# Designing a nanobody against a Clostridioides EAL domain-containing protein

The target is an EAL domain-containing protein from unclassified Clostridioides.

Target sequence: MKNKVYSLEMMWELKASINDNFQRFSLRFQPQVDTQSHKIIGVEALLRWTNQKGEAISPLEFIPILEENDMINDVGAWVLRMALRTCGDWIDYNPLFTVSVNISAVQILEETFIEDVIKIISEENFPQ

Starting nanobody, numbered sequentially along the chain: EVQLVESGGGLVQAGGSLRLSCVASGISGSLKAMAWYRQPPGNERDWVATIFFEDIDYADSVKGRFTVSRDNAKNTLYLQMNSLEPEDTATYYCWDDRRDIWGQGTLVTVSS

All structures and binding effects described here are computed, and none is measured.

## CDR3 and CDR2 at the target surface

Q: The binder's Arg98, in CDR3, forms a salt bridge with target Asp89 and rests against Trp90 and Tyr93. What does Arg98→Tyr do?

A: Predicted affinity is about the same, so the starting sequence remains the working design. Tyrosine keeps both aromatic contacts without the salt bridge, suggesting that the charge is dispensable.

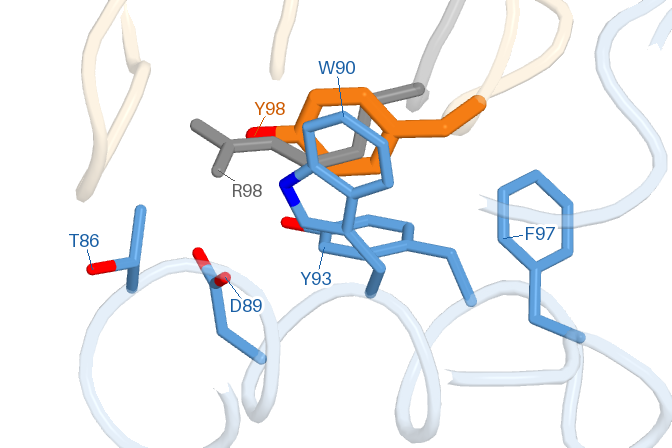
Arg98→Tyr near target Asp89, Trp90 and Tyr93, with the old side chain gray, the new one orange and target residues blue. Only one of the repeated predictions is pictured each time, with dashes for its possible hydrogen bonds; the discussion ignores those that don't recur across predictions.

Q: In CDR2, Phe53 lies against target Phe29, Thr86 and Cys87. How does Phe53→Asn fare?

A: It lowers predicted affinity and is dropped. No reliable binding pose emerges, perhaps because a small polar amide covers this largely nonpolar patch poorly.

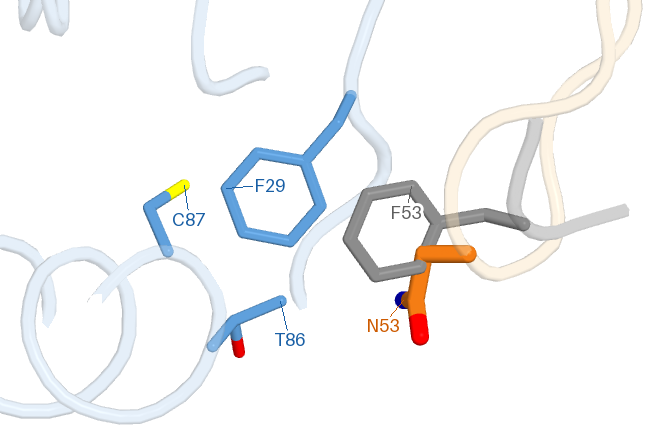
Phe53→Asn beside target Phe29, Thr86 and Cys87.

Q: Thr50, also in CDR2, makes no consistent contact with the target. What about Thr50→Arg?

A: Predicted affinity is higher, and this becomes the working design. Arginine reaches target Val33 and Ile40, although the binder's Asp55 loses its salt bridge to target Arg28. The long side chain probably supplies nonpolar contact across a gap that threonine cannot span.

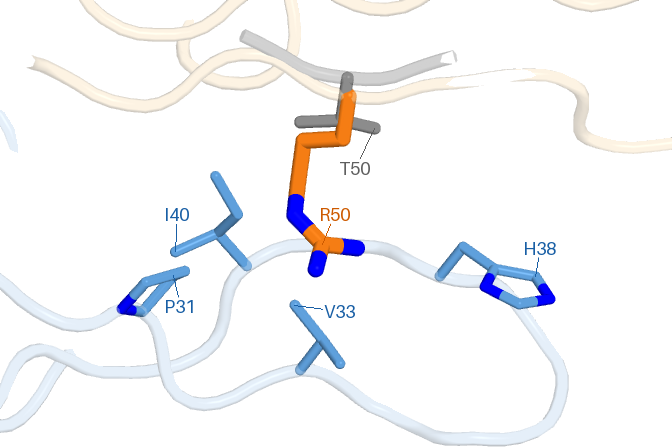
Thr50→Arg near target Pro31, Val33, His38 and Ile40.

Q: CDR3's Asp97 touches target Lys39 and Ile40, hydrogen-bonds to both through backbone atoms and forms a salt bridge with Lys39. What follows from Asp97→Asn?

A: Predicted affinity hardly moves, and Asp97 stays. Asparagine keeps those contacts except the salt bridge and adds a hydrogen bond to the target's His38 backbone, which the binder's Trp95 also approaches with a contact to that residue. The negative charge appears optional.

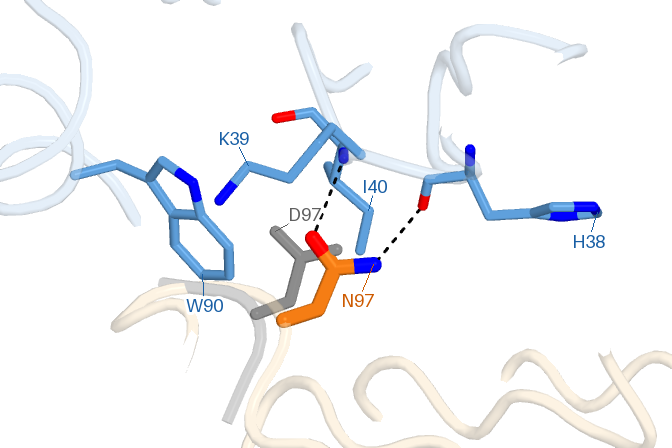
Asp97→Asn among target His38, Lys39, Ile40 and Trp90.

Q: Back at Phe53, whose ring meets target Phe29, Thr86 and Cys87, what does Phe53→Val do?

A: The design has lower predicted affinity and is set aside. Valine reaches only Phe29, and the binder's Phe52 loses target Gln30, though its Lys32 gains a salt bridge to Asp89. Together with the asparagine result, this suggests that the site needs size as well as nonpolar character.

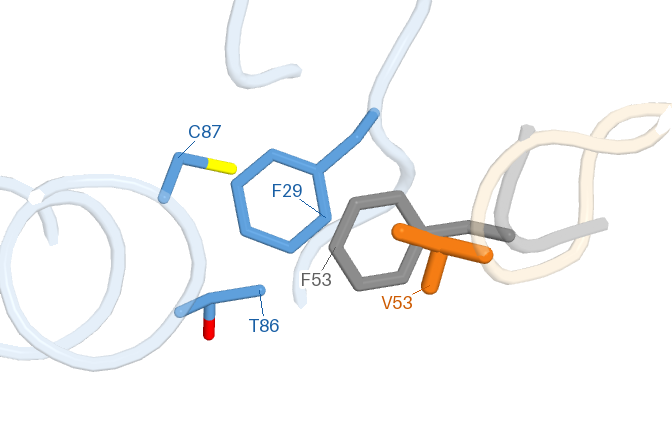
Phe53→Val beside target Phe29, Thr86 and Cys87.

Q: Arg99 in CDR3 leans against target Tyr93. How does Arg99→Trp compare?

A: Predicted affinity is lower, so arginine stays. Tryptophan only grazes Tyr93. The binder's Phe53 and Asp97 gain contacts with target Trp90, but contacts with Gln30, Cys87 and Lys39 are lost. The rigid ring may fit less easily than a flexible chain, shifting the interface.

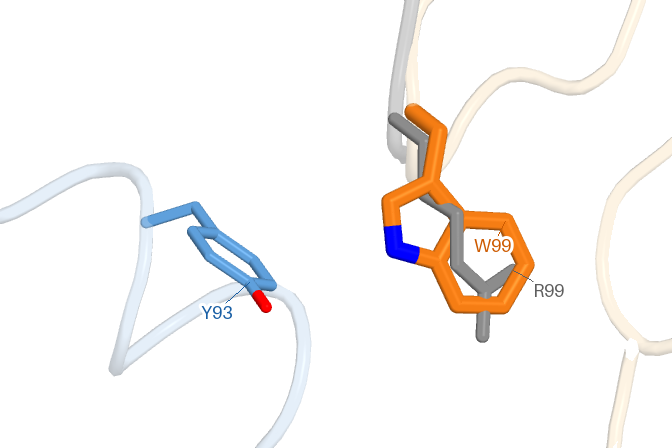
Arg99→Trp next to target Tyr93.

## The surface around target Ile40 and Trp90

Q: CDR2's Phe52 contacts target Phe29, Gln30, Pro31, Ile40, Val43 and Trp90. What happens with Phe52→Lys?

A: Predicted affinity is far lower, and the mutation is discarded. The complex has no dependable pose, probably because burying a charge among these mostly hydrophobic residues is costly.

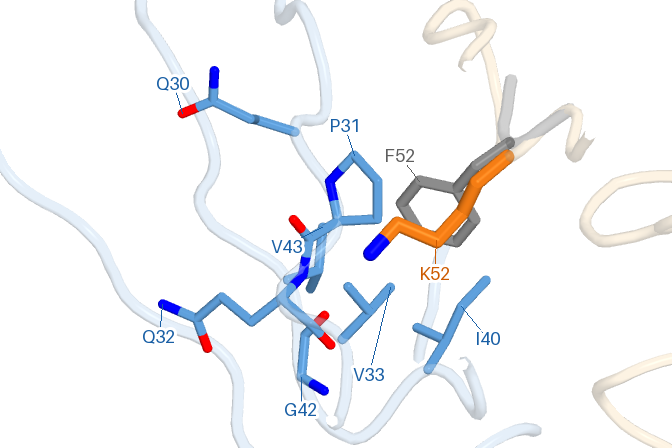
Phe52→Lys laid onto the earlier design's pose, near target Gln30, Pro31, Ile40 and Val43.

Q: Asp97 holds target Lys39 and Ile40 through close contact, hydrogen bonds and a salt bridge. What does Asp97→Trp do?

A: Much lower predicted affinity rules this design out. No trustworthy pose is found, and a plausible inference is that the large ring lacks room beside the target loop.

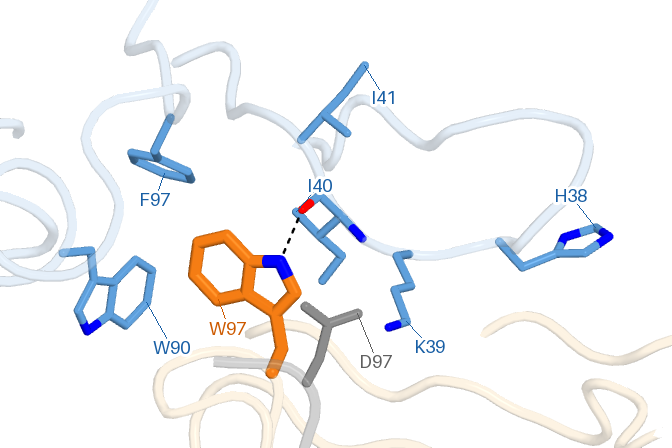
Asp97→Trp near target Lys39, Ile40 and Trp90.

Q: Ala33 in CDR1 touches target Trp90, while Asp97 engages Lys39 and Ile40. How do Ala33→Trp and Asp97→Tyr fare together?

A: Predicted affinity is far lower, and neither is kept. The pose is uncertain. Crowding is a likely cause, but the loss cannot be assigned to either mutation alone.

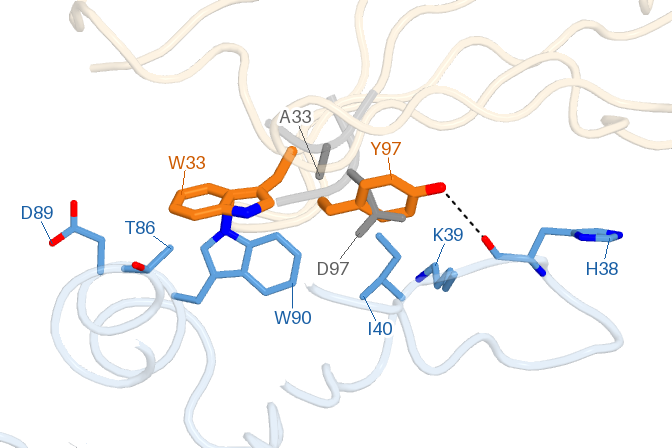
Ala33→Trp and Asp97→Tyr near target Lys39, Ile40 and Trp90.

Q: What if Asp97, with its polar links to target Lys39 and Ile40, undergoes Asp97→Val?

A: There is little change in predicted affinity, and the working design stands. Valine sits against Ile40 and Trp90. The binder's framework Tyr37 gains hydrogen bonds to the backbone of target His38 and Lys39, and Phe53 reaches Trp90, while Arg50 loses Val33 and Asp55 loses Pro31. These exchanges may balance out.

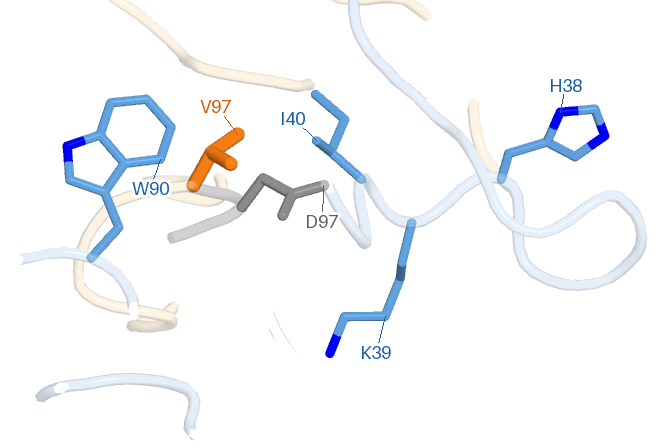
Asp97→Val among target His38, Lys39, Ile40 and Trp90.

Q: Phe52 spans the target patch that includes Phe29, Pro31, Ile40, Val43 and Trp90. What does Phe52→Val do?

A: Predicted affinity holds about level, and Phe52 is retained. Valine touches only Pro31 and Ile40, but the binder's Phe53 picks up Trp90 and Lys32 pairs with target Asp89. Given the lysine result, nonpolar character seems more important here than size.

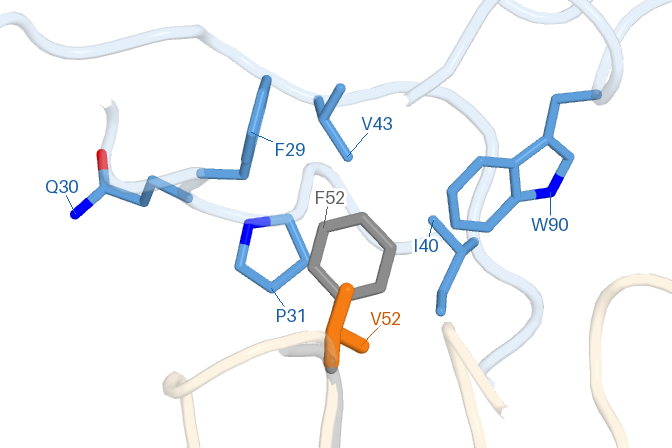
Phe52→Val near target Phe29, Pro31, Ile40, Val43 and Trp90.

Q: Starting again from Asp97 and its bonds to target Lys39 and Ile40, how does Asp97→Ser compare?

A: The two have similar predicted affinity, so aspartate stays. Serine touches only Ile40, the binder's Asp100 takes over the Lys39 salt bridge, and Arg98 loses target Tyr93. Position 97 appears to accept varied chemistry provided the side chain is compact.

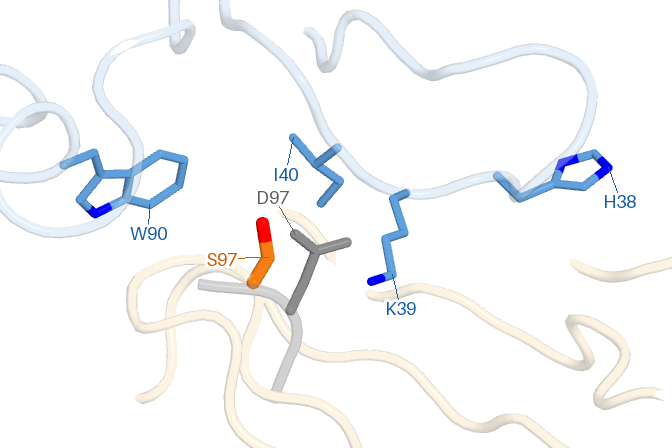
Asp97→Ser among target His38, Lys39, Ile40 and Trp90.

## CDR1 and CDR3 along the target's helix and loop

Q: Ala33 touches target Trp90, and Arg98 meets Asp89, Trp90 and Tyr93. What do Ala33→Gly and Arg98→Lys do together?

A: The pair gives higher predicted affinity, and both enter the working design. Glycine just brushes Ile40 and Trp90, while lysine keeps the salt bridge and both aromatic contacts. The contacts do not explain the gain, and neither mutation can be credited separately.

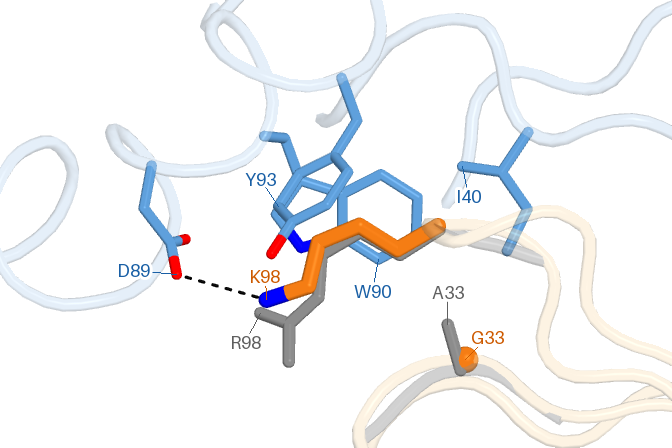
Ala33→Gly and Arg98→Lys near target Ile40, Asp89, Trp90 and Tyr93.

Q: CDR3's Trp95 rests against target Lys39. What is the effect of Trp95→Ser?

A: Predicted affinity is essentially unchanged, and Trp95 remains. Serine makes no lasting target contact, which suggests that the ring contributes little.

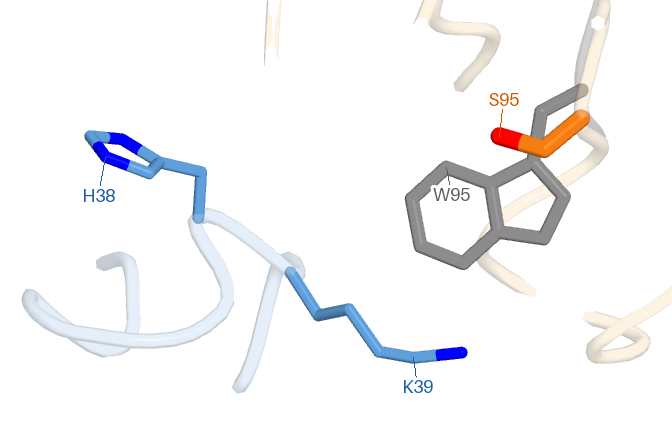
Trp95→Ser beside target His38 and Lys39.

Q: Lys32 in CDR1 hydrogen-bonds to the backbone of target Thr86. How does Lys32→Thr fare?

A: With higher predicted affinity, it becomes the working design. Threonine hydrogen-bonds to target Trp90, and the binder's Asp97 regains its Lys39 salt bridge, absent from the preceding working design. A short polar side chain may hold its bond with less loss of flexibility than lysine.

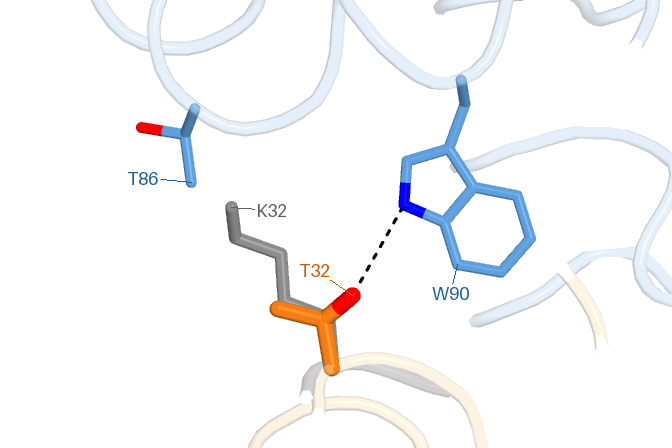
Lys32→Thr beside target Thr86 and Trp90.

Q: Trp95 still lies against target Lys39. What does Trp95→Gln do?

A: Predicted affinity stays about where it was, and the mutation is not adopted. Glutamine finds no stable partner, and the binder's Asp97 loses contact with target Trp90. As with serine, removing the ring seems to cost little.

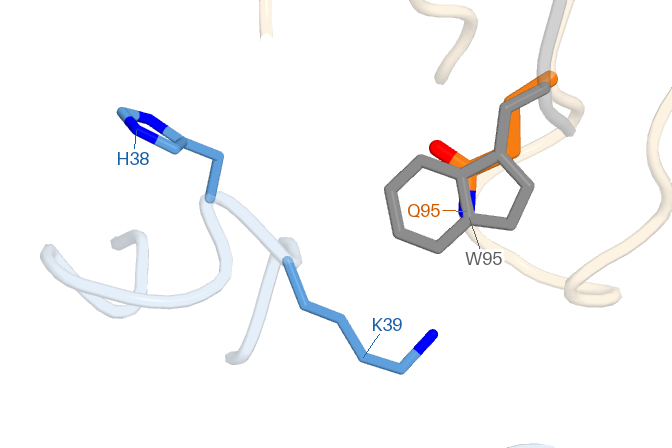
Trp95→Gln beside target His38 and Lys39.

## What the target wants from a binder

The best design carries Lys32→Thr, Ala33→Gly, Thr50→Arg and Arg98→Lys. Its modelled interface is confident, and its predicted affinity is far higher than that of the starting nanobody.

Final sequence: EVQLVESGGGLVQAGGSLRLSCVASGISGSLTGMAWYRQPPGNERDWVARIFFEDIDYADSVKGRFTVSRDNAKNTLYLQMNSLEPEDTATYYCWDDKRDIWGQGTLVTVSS

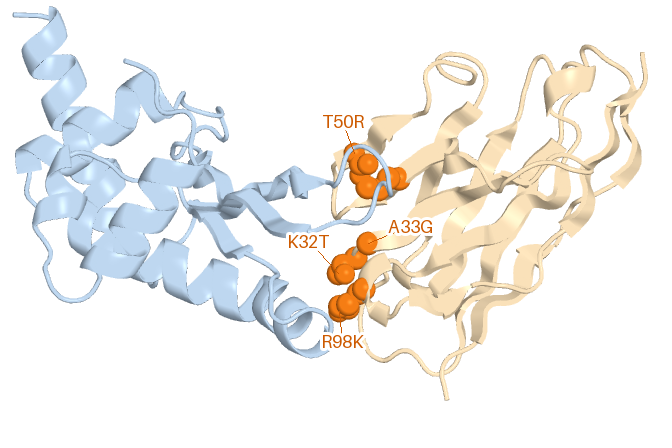
The whole final complex, with the target pale blue, the binder pale orange and side chains that differ from the start as orange spheres.

The predictions favor a hydrophobic center supplied by CDR2: a large ring at binder position 53 against target Phe29, Thr86 and Cys87, and a nonpolar residue at 52 against Pro31 and Ile40. Beside these, the long Arg50 reaches target Val33 and Ile40.

Around target Trp90 and Tyr93, they favor a short hydrogen-bonding residue at binder position 32, Gly33 together with Lys98, and arginine over tryptophan at 99. Position 97 suits compact side chains, charged or not, while 95 tolerates smaller polar ones. Framework Tyr37 and Trp47 meet target Ser37 and His38, but their importance is untested.

The changes that the predictions warn against are lysine at 52, small side chains at 53, and bulky aromatics at 97 or 99.